Target, a TetR family transcriptional regulator from Pseudomonadota: MSKKGDQRREAIVAAAARLFWERGFSATSIADIAGGADVPQGNMFYYFRTKAELAQAVADVFVEGTQSLVTEAEAASPDPRERIRFLLRRLGQSNRSRVDNGCPISAAVRDFRRTVPEASARAGQSFELLVSFIARELQKTGPRPSIAMARARAVVIEWQGGIALAHAFNDMTVLAESLRRAERSLQIGS

Starting design, a 64-residue minibinder: DDDDYDEFKKLLKKFFKAVDKDGDDETKEAKKLRKKMFKLAKENGFPSRKAYKMLFMLGIKPED

Predicted starting complex, target first:
């Protein structure tokens, strides 16, 4: 596929990711996505034939974006504690869109589960990447692997719960408070 | 390609600093930085960059 064709494909995927998140997977048609990507509807079949193919591409966006964030956290400092803090500050930043719509990753996991279970599983790998990264870095600070894993999972639970309740309560401060609790629970000191 | 990603990372860092300072990602400054990040990604091959994927996983969407 040419460079121009790759750019058009990614524009379609970006439109799909946004519309699936904002409107829901079931409520979004291929025609809606074509309009959102500013692509003639007749050209969509050159890139994607089904909504299931788009779901898979969207799941890849979340995994690849998460891997890029992890890579940036690894580069941010030689200190494992600072790497974790870098990550948490990105995940917990004030974000009106997540308050309005909830987490885009968990929405994809939920919405794809019934009709495109492989895309649902793929999107969920974003959470696995985050847990694995936090556990690996935390283990360097002392805890045994099983303890590091349990604490890393607890952090991701607090993050997801914080988004869910910020969304339910329409209250941006809920997530920030949840992430402060999560950081303390890691026992990485000050 | 790598230079464009480095510029995106600089903008993203500024964006997070502004949002952290204000506790609000809908200020004039935050919106301006968000527009710059998406414009940079679009002008420099947005679909071929990791930038938009990171923005979407973080729940950062283009300004209307």

The site is mostly helical. Binder helix 3 lies across target A14, R18 and the stretch from V61 to L69, with its M57 reaching target F62 and I105. Binder helix 1 meets target E72, R90 and Q93, while two binder loops hydrogen-bond to target S94, N95 and R96. All structures and outcomes here are computed, and none is measured. Each variant is compared with the reference, the best design up to that point.

F16→S + K61→R, set against the starting design, leaves the predicted advantage in binding with the reference. Binder F16 rests against target R90 and Q93, whereas serine offers only hydrogen bonds to Q93. Binder R61 keeps the salt bridge to target E22 and adds a hydrogen bond to target S97. Lost nonpolar packing at position 16 is the likelier cost, though the changes are not separated.

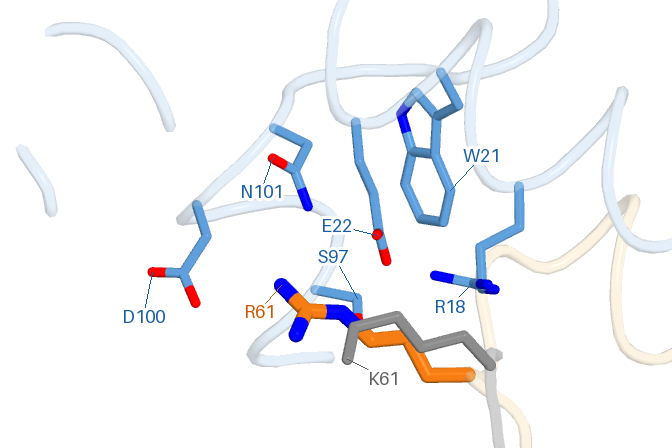
K61→R near target E22 and S97, with the old side chain in gray, the new in orange and target residues in blue. In every panel, a dashed line is a polar contact in that particular model; the text follows the consensus of the predictions, so the two can differ.

Under F16→L + I60→V, predicted binding is far worse. The variant has no reliable placement on the target, so its contacts cannot be read. Binder I60 only grazes target N95 in the reference, which suggests that the larger problem is leucine failing to replace the ring against target R90 and Q93.

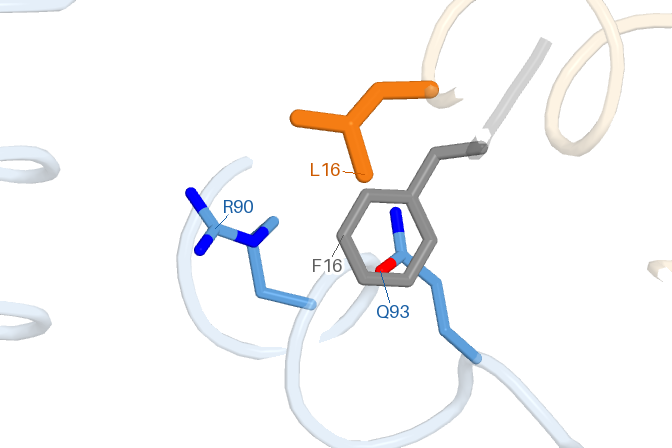
F16→L beside target R90 and Q93.

Compared with the reference, the binder carrying G23→S + M57→V shows a large loss of predicted affinity, and no dependable complex emerges. Binder G23 hydrogen-bonds through the backbone to target S94, and binder M57 lies among target F62, G65, T66 and I105. Serine may restrict the loop, while short, β-branched valine lacks methionine's reach and suits a helix poorly. Either could be responsible.

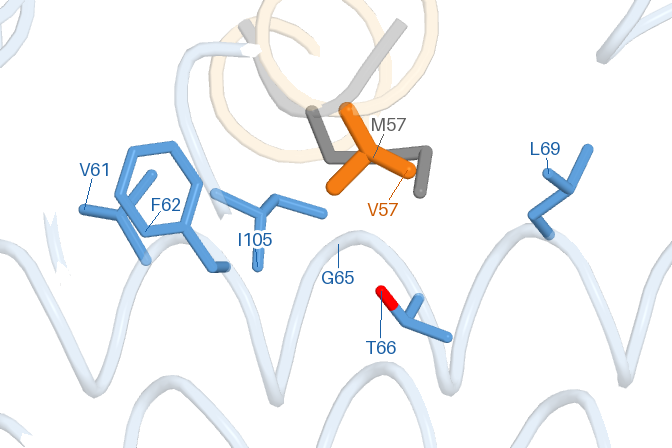
M57→V among target F62, G65, T66 and I105.

K50→N + G59→Y versus the reference gives a large predicted advantage to the reference. There, binder K50 leans on target S68 and binder G59 makes a backbone hydrogen bond to target N95. The variant's position is unresolved. A tyrosine ring may not fit where glycine brings the chain so close to the target.

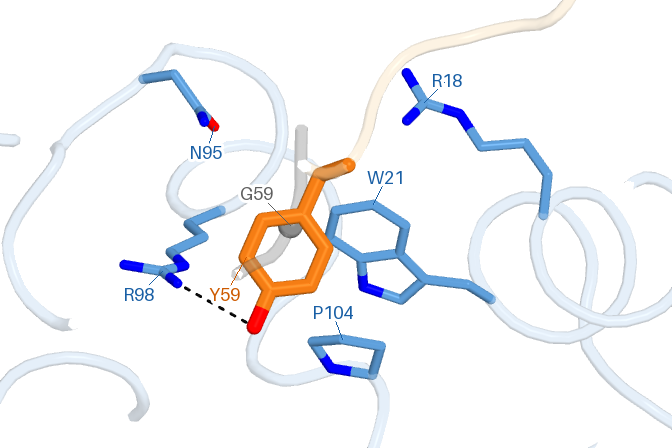
G59→Y near target W21, N95 and R98.

With D24→L + K50→N, modelled binding is worse. Binder D24 hardly reaches target S94, whereas L24 touches target M172 and makes a backbone hydrogen bond to target R96. Binder N50 stays against target S68 and adds a backbone hydrogen bond. Elsewhere, binder Y5 and K9 release target E72, and binder V19 leaves target S94. These mixed gains and losses identify no single cause.

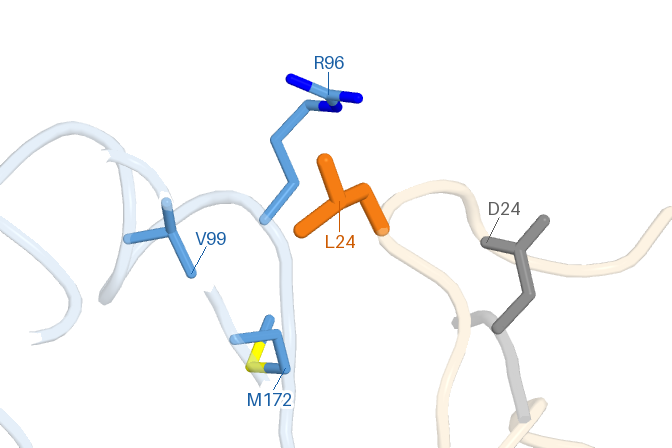
D24→L near target R96 and M172, with the old binder laid onto the new pose.

Relative to the reference, K50→P + M54→L brings a gain in predicted affinity. Binder P50 replaces lysine's packing against target S68 with a backbone hydrogen bond, and binder L54 touches target L69 alone, where methionine spans S68 and L69. Proline may stiffen the start of helix 3, and leucine may suit its nonpolar partner, but neither is tested alone. Binder D20 also gains target R89 and Q93, and binder S48 gains target E10. Binder F16 loses its packing against target Q93, and the links from binder Y5 and K9 to target E72 disappear, so these appear dispensable here. Both changes enter the reference.

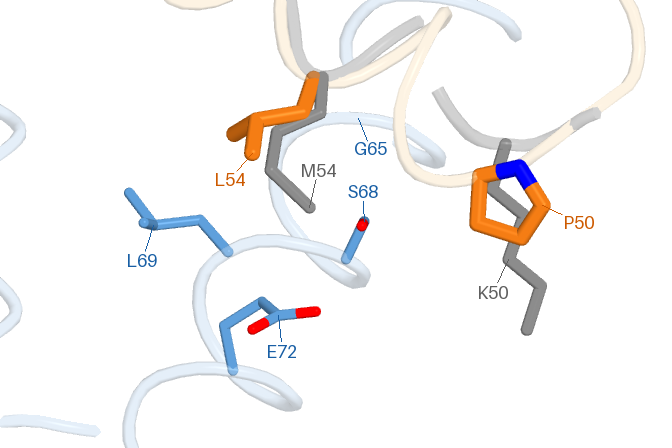
K50→P and M54→L facing target S68 and L69.

For K53→F + G59→L against this new reference, predicted binding strongly favors the reference. Binder K53 lies along target V61 and forms a salt bridge with target E64, which phenylalanine cannot do. Leucine puts bulk at the binder glycine that bonds to target N95. Both are plausible costs, but the variant yields no trustworthy complex to distinguish them.

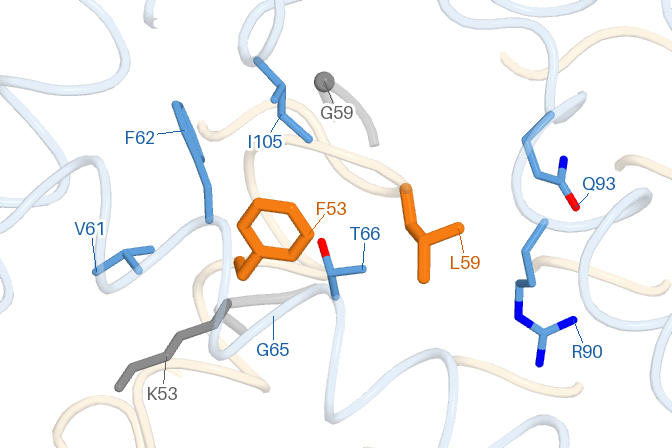
K53→F and G59→L, shown with target V61, F62, R90 and Q93.

Under V19→P + L58→N, binding is expected to be far worse, and the binder's placement is uncertain. In the reference, binder V19 covers target Q93 and S94, and binder L58 makes backbone hydrogen bonds to target N95 and R98. Proline late in helix 1 probably breaks the helical hydrogen bonding, and polar asparagine may unsettle the end of helix 3.

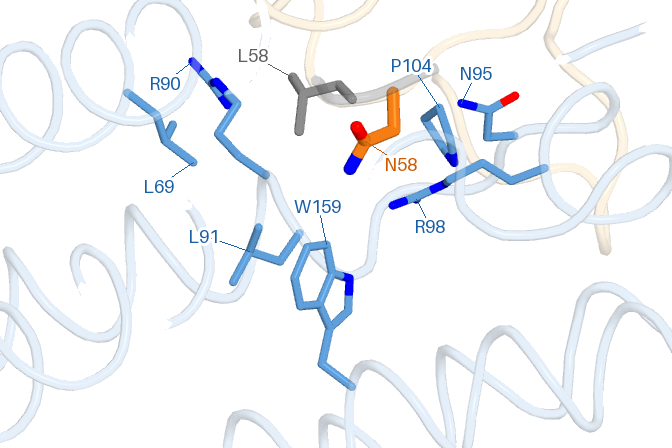
L58→N near target R90, N95 and R98, with the variant laid onto the earlier design's pose.

The binder carrying F16→T + D20→E shows a large loss of computed affinity relative to the reference. Binder F16 lies against target R90 with a backbone hydrogen bond to Q93, but T16 only brushes them. Binder E20 forms a salt bridge with target R89, replacing aspartate's packing there and its hydrogen bond to target Q93. The result again suggests that position 16 needs a long nonpolar side chain.

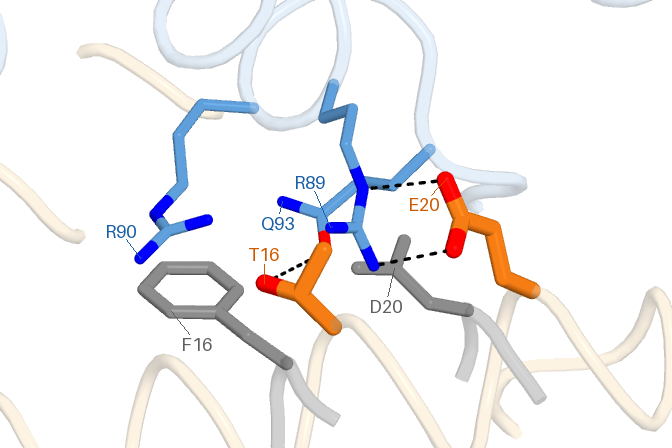
F16→T and D20→E beside target R89, R90 and Q93.

P47→Y + S48→G versus the reference gives the predicted advantage to the variant. In the loop before helix 3, binder P47 touches only target E10, whereas Y47 extends over E10, A11 and A14. Binder G48 trades serine's packing for a backbone hydrogen bond to target E10, and binder N44 gains one to target Q7. The small alanines plausibly offer a flat bed for the ring, with glycine letting the loop adjust. The pair is carried forward.

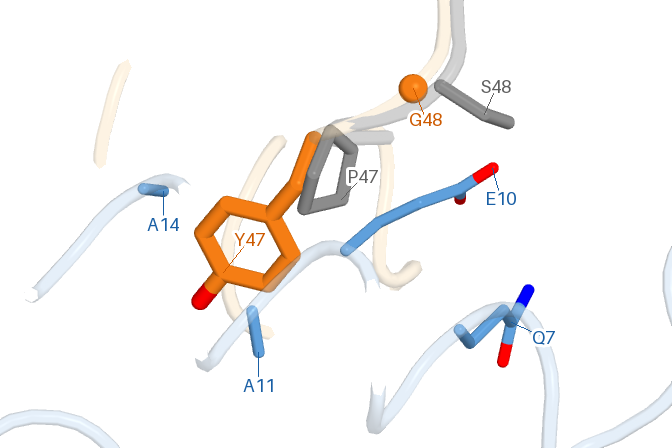
P47→Y and S48→G along target Q7, E10, A11 and A14.

With L12→I + F56→I, modelled binding is better. Binder position 12, in helix 1, has no steady target contact before or after. In helix 3, I56 keeps phenylalanine's contacts with target A14 and V61 and exchanges target A17 for F62. Binder F16 regains its packing against target Q93, while binder K61 leaves target S97. A better nonpolar fit at 56 is the simplest reading, although I12 could act through the fold. This variant becomes the reference.

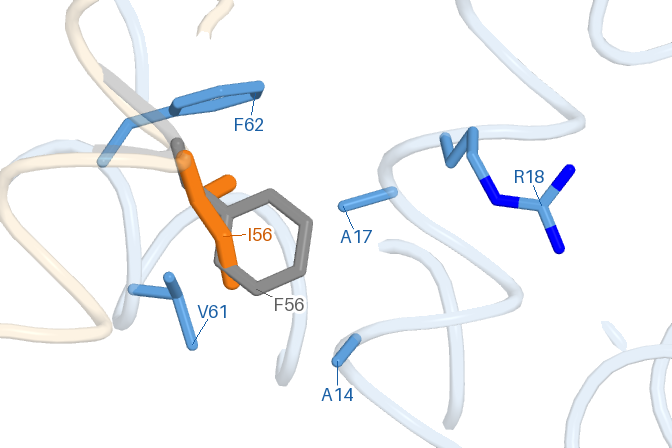
F56→I among target A14, A17, V61 and F62.

In comparison to the reference, D20→E + I60→V produces essentially no change in predicted affinity, and is not kept. Binder D20 now pairs with target R90 and hydrogen-bonds to Q93, while the longer E20 pairs with target R89 instead. Binder position 60 skims target N95 either way. This tolerance points to position 16 as the source of the earlier losses involving these two changes, though the background differs.

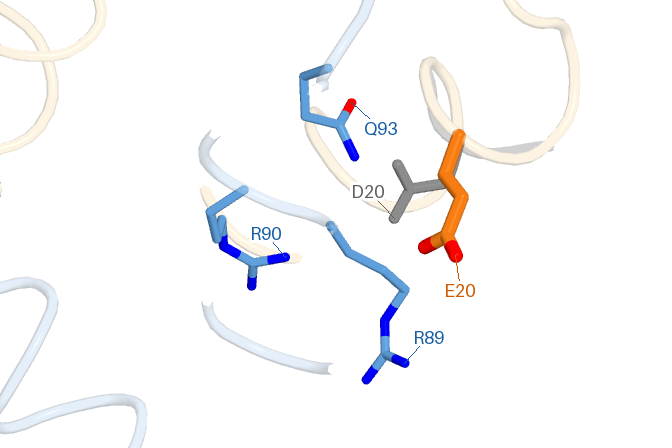
D20→E near target R89, R90 and Q93.

F16→M + I56→V against the reference is roughly a tie in predicted binding, so the reference stands. Binder M16 retains the packing against target R90 and the backbone hydrogen bond to Q93, suggesting that a long, flexible nonpolar chain can stand in for the ring. Binder V56 keeps target V61 but loses A14 and F62, with little apparent cost.

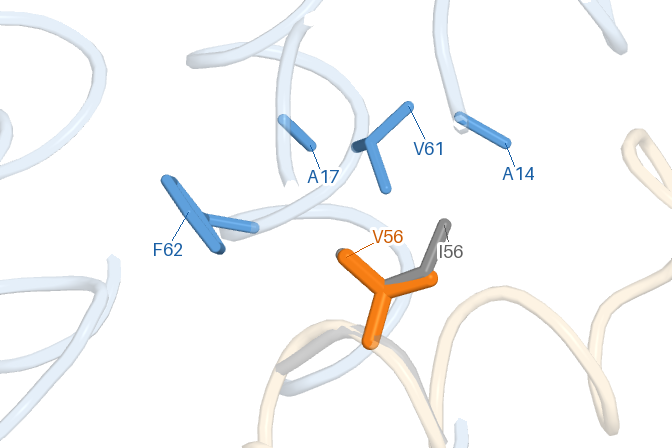
I56→V near target A14, V61 and F62.

Under Y47→W + P50→D, computed binding is far worse. Binder W47 holds none of tyrosine's contacts with target E10, A11 and A14, and binder D50 scarcely meets target S68, losing the backbone hydrogen bond. The binder shifts, forming some new contacts but pulling its V19 off target Q93 and S94. Tryptophan may be too large for the patch, or aspartate may be repelled by the target's acidic residues.

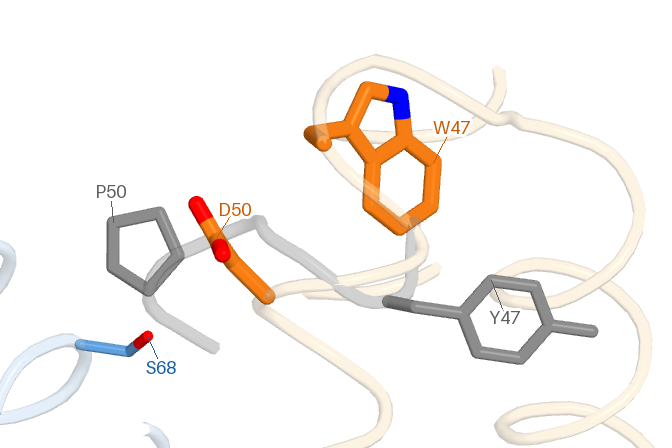
Y47→W and P50→D with target S68, the old binder laid onto the new pose.

Compared with the reference, the binder carrying D20→N + L54→M shows about the same predicted affinity, and is not adopted. Binder N20 rests on target R89, giving up the salt bridge to R90 and the hydrogen bond to Q93, and binder F16 also loses its bond to Q93. Binder M54 touches target G65 as well as L69. Unless the effects cancel, neither the charge at 20 nor leucine at 54 is essential.

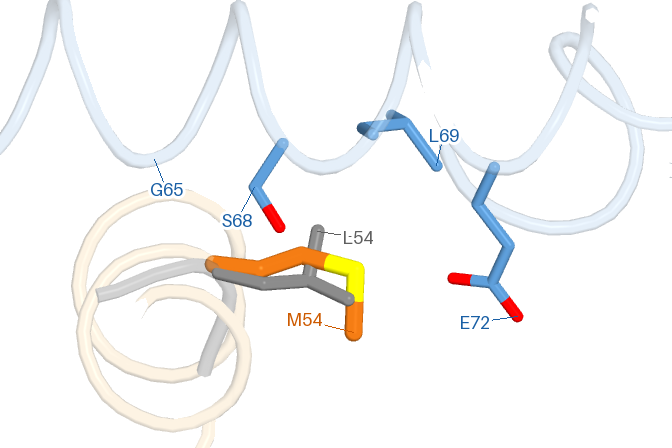
L54→M beside target G65 and L69.

The best design carries L12→I + P47→Y + S48→G + K50→P + M54→L + F56→I and is predicted to bind far better than the start.

Its sequence: DDDDYDEFKKLIKKFFKAVDKDGDDETKEAKKLRKKMFKLAKENGFYGRPAYKLLIMLGIKPED

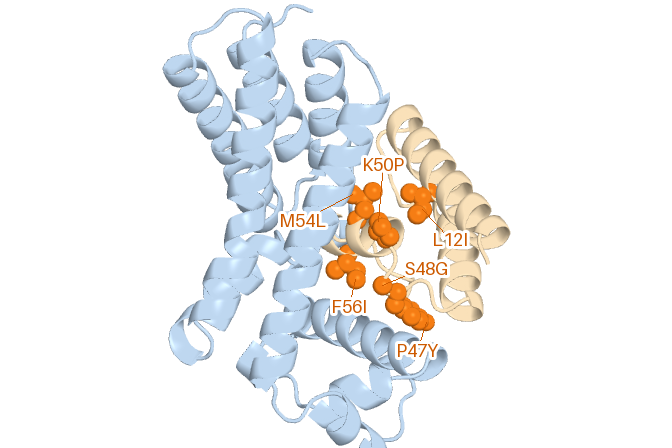
The whole final complex, with the target in pale blue, the binder in pale orange and side chains that differ from the start as orange spheres.

The predictions favor a nonpolar face on binder helix 3: leucine or methionine at 54 against target L69, isoleucine or valine at 56 against target V61, and methionine at 57 reaching target I105. Just before this face, they favor binder Y47 with G48 over target E10 to A14, and binder P50 beside target S68. On helix 1, they favor phenylalanine or methionine at 16 against target R90, while position 20 accepts aspartate, glutamate or asparagine. The best design also keeps salt bridges from binder K53 and K61 to target E64 and E22, and backbone hydrogen bonds from binder G23 to target S94 and from binder L58 and G59 to target N95.

The predictions disfavor serine, threonine or leucine at binder position 16 and bulky residues at 59. Serine at 23, proline at 19, tryptophan at 47, aspartate or asparagine at 50, phenylalanine at 53, valine at 57 and asparagine at 58 also appear only in variants predicted to bind worse. Each comes with a second change, so these are cautions rather than isolated effects.